Minibinder changes against Weissella XerC

The binder covered a surface of the Weissella tyrosine recombinase XerC made of helices and the loops between them. Hydrophobic side chains lay there alongside several acidic ones. The starting design, a 73-residue minibinder, met this surface with its third and fourth helices and the loop before the third. All structures and outcomes here were computational predictions, untested by experiment.

Target sequence: MFDYIERFLDYLKVERQYSDDTQRAYKSDIYEFVQFLGETNDQDETVDLTAVTALDVRVFLSHLYERGDSTRTIARKVSSLRSFYEFLERNDAIDHNPFEGVQLKKRGNICHAIL

Starting design: SEERRLKIAAIKKVLAALDSGEYDVLSDEDLERVQDTPFAKKMVRKIKRGTITPADAKLFKLSLESVLAELEA

Folding the sequences together gives this model.
Amino acid sequence: MFDYIERFLDYLKVERQYSDDTQRAYKSDIYEFVQFLGETNDQDETVDLTAVTALDVRVFLSHLYERGDSTRTIARKVSSLRSFYEFLERNDAIDHNPFEGVQLKKRGNICHAIL
Amino acid sequence: SEERRLKIAAIKKVLAALDSGEYDVLSDEDLERVQDTPFAKKMVRKIKRGTITPADAKLFKLSLESVLAELEA
Repeated sequence: MFDYIERFLDYLKVERQYSDDTQRAYKSDIYEFVQFLGETNDQDETVDLTAVTALDVRVFLSHLYERGDSTRTIARKVSSLRSFYEFLERNDAIDHNPFEGVQLKKRGNICHAIL
Repeated sequence: SEERRLKIAAIKKVLAALDSGEYDVLSDEDLERVQDTPFAKKMVRKIKRGTITPADAKLFKLSLESVLAELEA
């Protein structure tokens, strides 16, 4: 589980040569998503990130909206998480990226349809 | 099919409990049938522990309504 996150962060550092600030932002966004799906204080307890569905994504986005995150902030977090799941798909950890169909509608009401 | 009907019934029972806040009426079988995703498993754990909040209930309801719509389509 967490080795996929570390492998992704190494990929960002080594192959994409992203700045430390960018790497920290990706890490922060991924961990926020993990904490949302699982128990907050159990780093060994396991959200199976490969079992995440489009429905989990939709619920997470609704949570961010209700918390008051701006559309721009939500879009940035979606971009981070989509990149992580693209990496998992490329490495055959999953067969479908649950963030692939996410579109943020214009207004704040946006919990999004994965249509 | 019988499995689909049992799942629909379980979802409707859980939705009613989320609306009322009365979770004691839910059986283990009801809860088993509604925890297909990581988020749903988290919500079922909170129901069993008695720690589910109104904010949690709102999100879980959103999730279950989406599943119900798919099953009844």

The first mutant changed T to N at position 37 and R to Q at position 49. The binder's T37, in the loop, had rested on target T53 and hydrogen-bonded to target D56, while its R49, in the third helix, had formed a salt bridge with target E39. The mutant underperformed the starting design by a wide margin in silico and could not be placed reliably on the target. Glutamine lacks arginine's charge and asparagine lacks threonine's methyl group, so either change may have contributed.

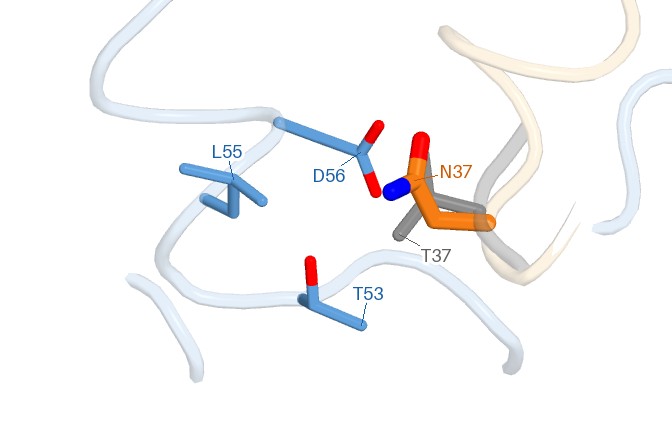
T to N at position 37, overlaid on the earlier pose near target T53, L55 and D56, with the old side chain gray, the new one orange and target residues blue. Throughout, dashed lines are the polar contacts of just the one model drawn; the text counts only contacts that most of the models share.

Another mutant combined K to L at position 42 with R to H at position 45, both in the third helix. K42 had hydrogen-bonded to the backbone of target Q35, F36 and G38 and lain against L37 and G38, and R45 had paired with target E39. The predicted loss was large, and the binding mode became uncertain. Leucine's side chain cannot donate hydrogen bonds and histidine is mostly neutral, so both polar anchors were probably compromised.

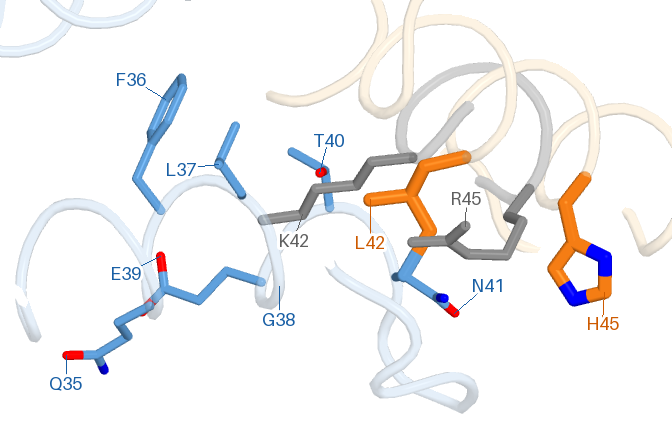
K to L at position 42 and R to H at position 45, with target residues Q35 through N41.

In the fourth helix, K to N at position 58 was paired with L to A at position 59. K58 had made a salt bridge with target E66, and L59 had sat against target F36, V59, S62 and H63. This mutant fell far short in silico, with no dependable pose. It gave up a charge and most of a hydrophobic side chain together, so the two effects could not be separated.

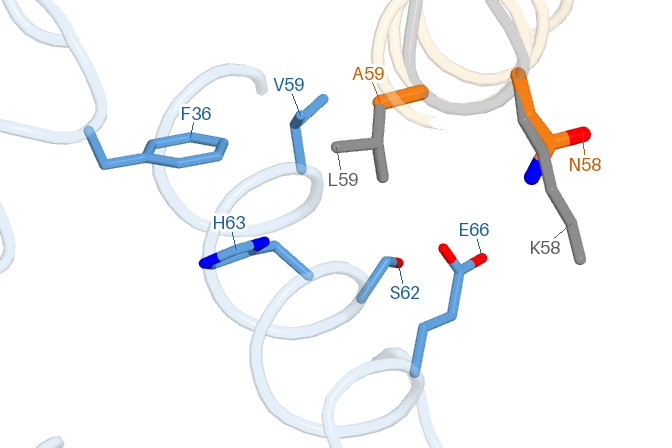
K to N at position 58 and L to A at position 59, overlaid on the earlier pose near target F36, V59, H63 and E66.

P to R at position 38 replaced a proline near the start of the third helix that had touched target L37, A51 and V52. A large predicted loss followed, and the binder's placement was unclear. A long, charged side chain was probably a poor match for this nonpolar patch.

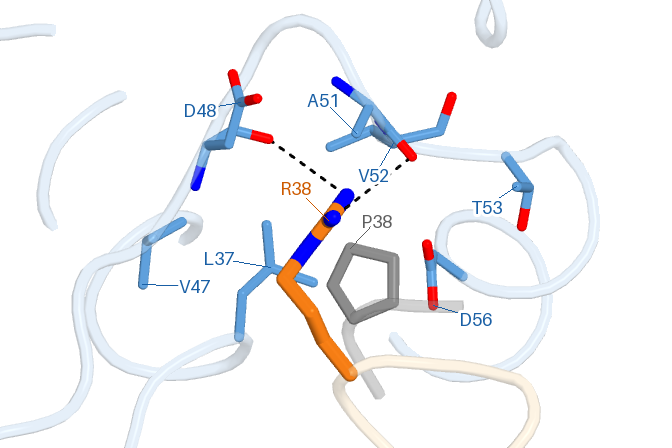
P to R at position 38, with target L37, A51 and V52.

T to N at position 37 was then combined with K to T at position 42, altering the residues that had contacted target T53 and D56 and the target backbone around F36. The pair underperformed heavily in silico and gave no trustworthy complex. Threonine was probably too short to reach the backbone as lysine had, though the loop change may also have mattered.

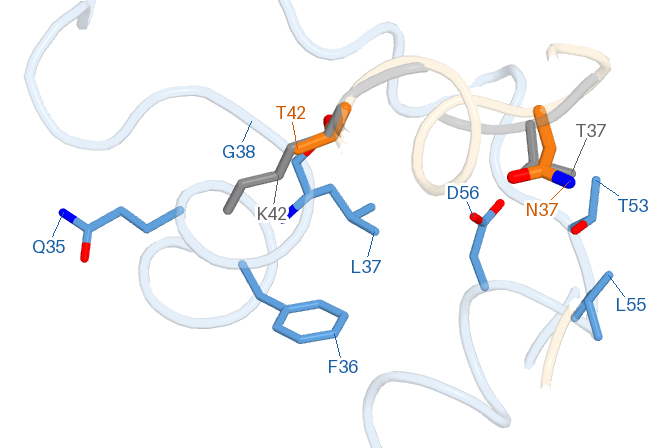
T to N at position 37 and K to T at position 42, overlaid on the earlier pose near target Q35 through G38, T53 and D56.

R to Y at position 49, made alone, replaced one of the two arginines paired with target E39. The result was a steep predicted loss, without a well-defined pose. Tyrosine cannot form a salt bridge, which suggested that the starting design depended on positive charge here.

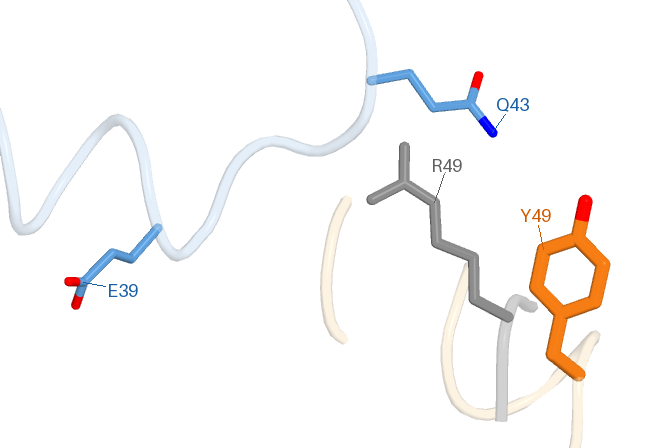
R to Y at position 49, with target E39 and Q43.

R to H at position 45 was tried by itself, replacing the other partner of target E39. It underperformed in silico, plainly but not severely. H45 lay against target N41 and made no salt bridge, probably because it was shorter and largely uncharged. The heavier loss of the earlier double mutant implied that leucine at position 42 had added a cost of its own.

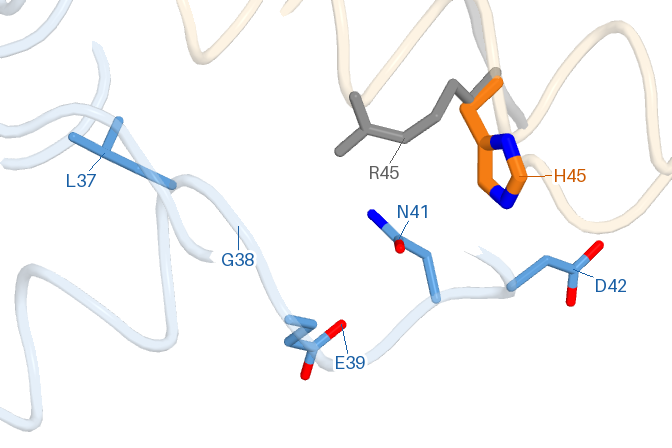
R to H at position 45, with target E39, N41 and D42.

F to K at position 39 changed a third-helix residue whose ring had packed against target F36 and V59, and which also made a backbone hydrogen bond with target D56. The predicted loss was severe, and no convincing arrangement emerged. Lysine likely failed to replace the ring's flat, nonpolar surface and brought a charge to a hydrophobic spot.

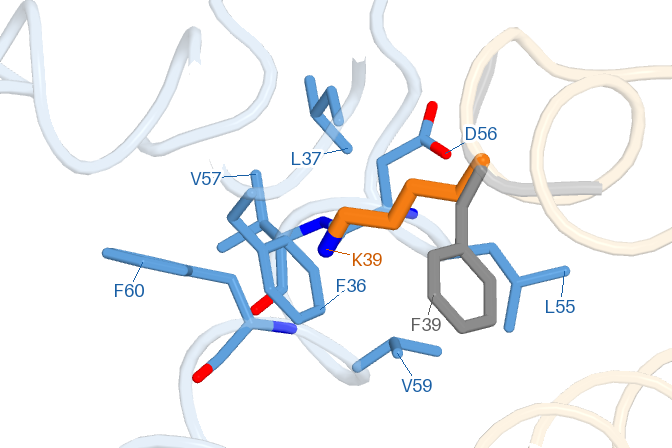
F to K at position 39, overlaid on the earlier pose near target F36, D56 and V59.

L to Y at position 59 put an aromatic ring where leucine had met target F36, V59, S62 and H63. In silico the mutant badly underperformed the best design so far, still the starting one, and its position on the target was unresolved. The space may have been too tight for tyrosine.

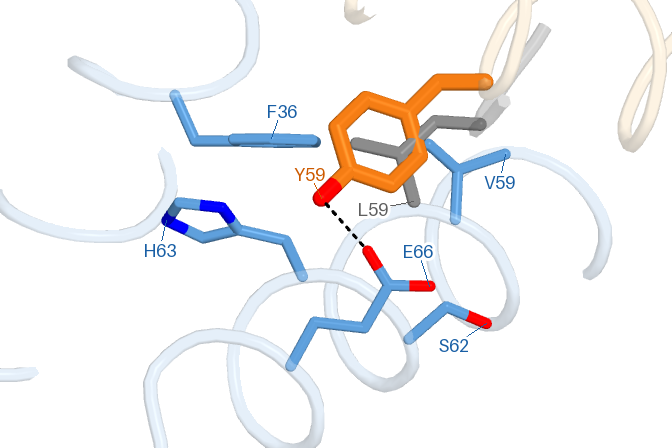
L to Y at position 59, with target F36, V59, S62 and H63.

L to T at position 62 altered a fourth-helix residue that had only grazed target S62. This brought a clear predicted loss, though not a drastic one. The threonine kept no consistent contact with the target. So slight a contact hardly explained the result, and threonine's weaker preference for helices may have played a part.

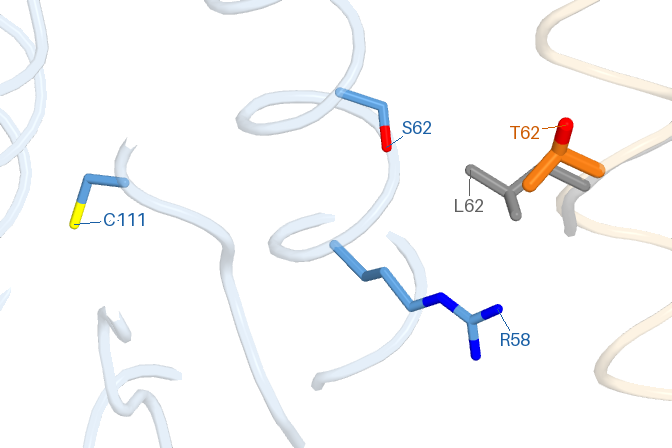
L to T at position 62, with target R58, S62 and C111.

K to I at position 42 came with R to T at position 49. The old residues had bonded to the target backbone at Q35, F36 and G38 and to target E39, respectively. The mutant underperformed sharply in silico and lacked a reliable pose. Neither short, branched replacement was likely to reproduce those polar links, although their separate costs were unknown.

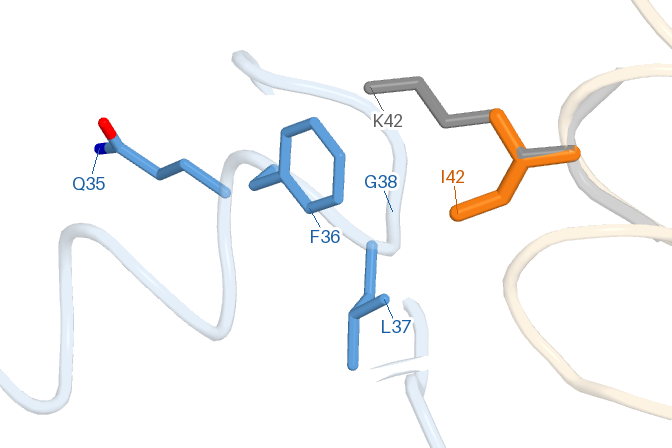
K to I at position 42, overlaid on the earlier pose near target Q35 through G38.

F to Y at position 39 added only a hydroxyl to the ring that had lain on target F36 and V59. The predicted loss was large, with the docking left in doubt. The hydroxyl may have crowded the site or been buried without a partner.

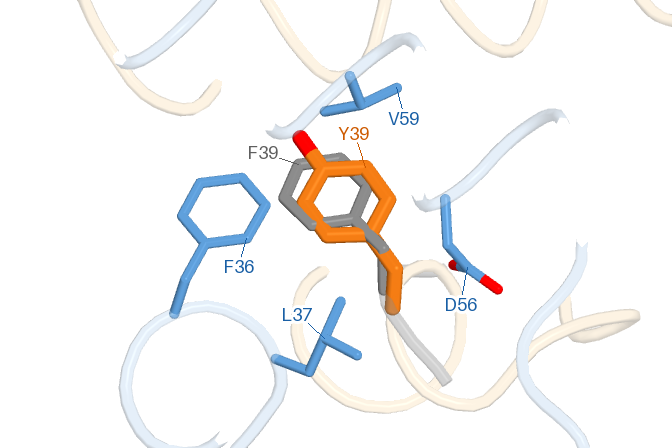
F to Y at position 39, overlaid on the earlier pose near target F36, L37, D56 and V59.

F to L at position 39 offered those same target residues, F36 and V59, a smaller nonpolar side chain. It underperformed greatly in silico, yielding no credible complex. Taken with the lysine and tyrosine mutants, this suggested that the site needed phenylalanine's shape as well as its hydrophobicity.

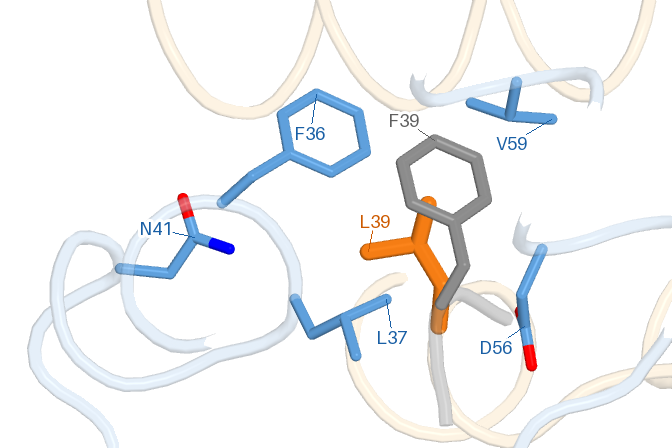
F to L at position 39, with target F36, L37, D56 and V59.

L to I at position 59 was joined by L to M at position 62. The first leucine had contacted target F36, V59, S62 and H63, and the second had brushed S62. Together the changes produced a large predicted loss and an uncertain pose. Isoleucine branches closer to the backbone and may have fitted poorly, but methionine's role could not be excluded.

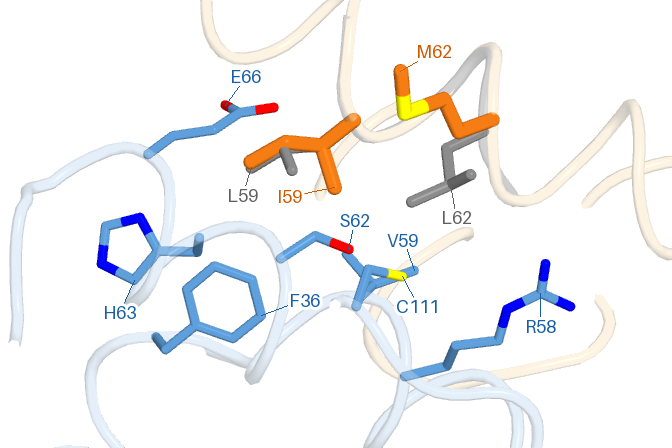
L to I at position 59 and L to M at position 62, overlaid on the earlier pose near target F36, V59, S62 and H63.

S to I at position 66 replaced a fourth-helix serine that had hydrogen-bonded to target R58. The mutant clearly outperformed the starting design in silico and became the best design so far. I66 packed against target L55 and R58. Covering the leucine and, presumably, the nonpolar stem of the arginine seemed to be worth more than the hydrogen bond.

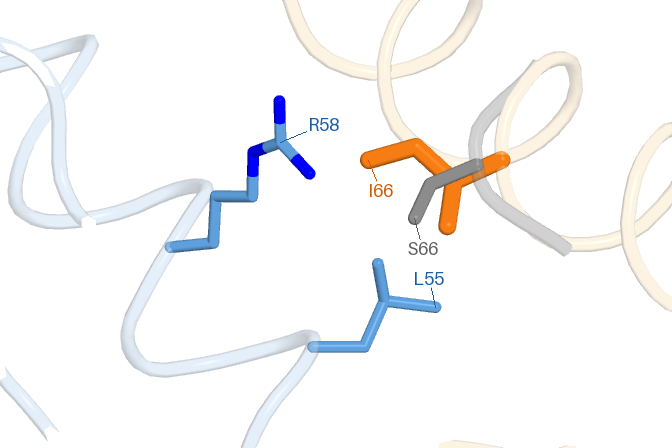
S to I at position 66, with target L55 and R58.

On that background, P to L at position 38 was combined with K to R at position 46. P38 had now been touching target V47 and A51, while K46, in the third helix, had no lasting target contact. The pair gave a clear predicted gain over the best design so far and was kept. L38 packed on target L37, A51 and V52 and made a backbone hydrogen bond with D56, and R46 formed a salt bridge with target E39. Binder T37 gained contact with target L55 but lost its hydrogen bond to D56. Leucine suits a nonpolar patch and has the backbone NH that proline lacks, while arginine suits an acidic loop. Either change, or both, could have produced the gain.

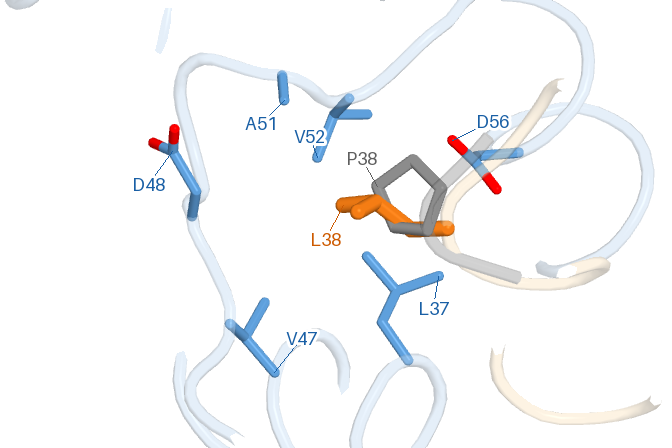
P to L at position 38, with target L37, V47, A51, V52 and D56.

That mutant was the best overall, carrying L38, R46 and I66. It far outperformed the starting design in silico, and its interface was predicted with confidence.

Final design: SEERRLKIAAIKKVLAALDSGEYDVLSDEDLERVQDTLFAKKMVRRIKRGTITPADAKLFKLSLEIVLAELEA

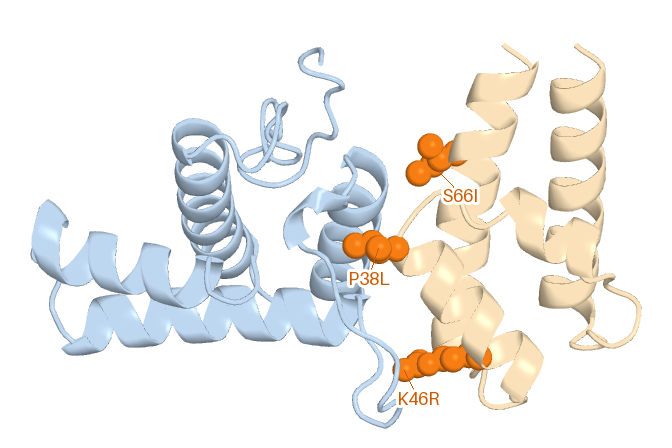
The whole final complex, with the target pale blue, the binder pale orange and the side chains that differ from the start as orange spheres.

The predictions favored a closely fitted hydrophobic center: binder F39 against target F36 and V59, and binder L59 against target F36, V59, S62 and H63. Around it they favored nonpolar side chains at binder position 38, facing target L37, A51 and V52, and at position 66, beside target L55 and R58. Binder T37 and S63 also covered target L55.

At the rim, the predictions favored long, positively charged side chains. In the final design, binder K42 bonded to the target backbone, while binder R45, R46 and K58 paired with target E45, E39 and E66, respectively. Binder R49 no longer appeared among the contacts, although every earlier mutant replacing it had lost heavily. Changes to avoid, on these predictions, were arginine at position 38, threonine at 62, even conservative swaps at 39, tyrosine at 59, and removal of the rim's positive charges. The evidence for keeping T37, K42 and K58 was less direct, since they were only changed alongside other residues.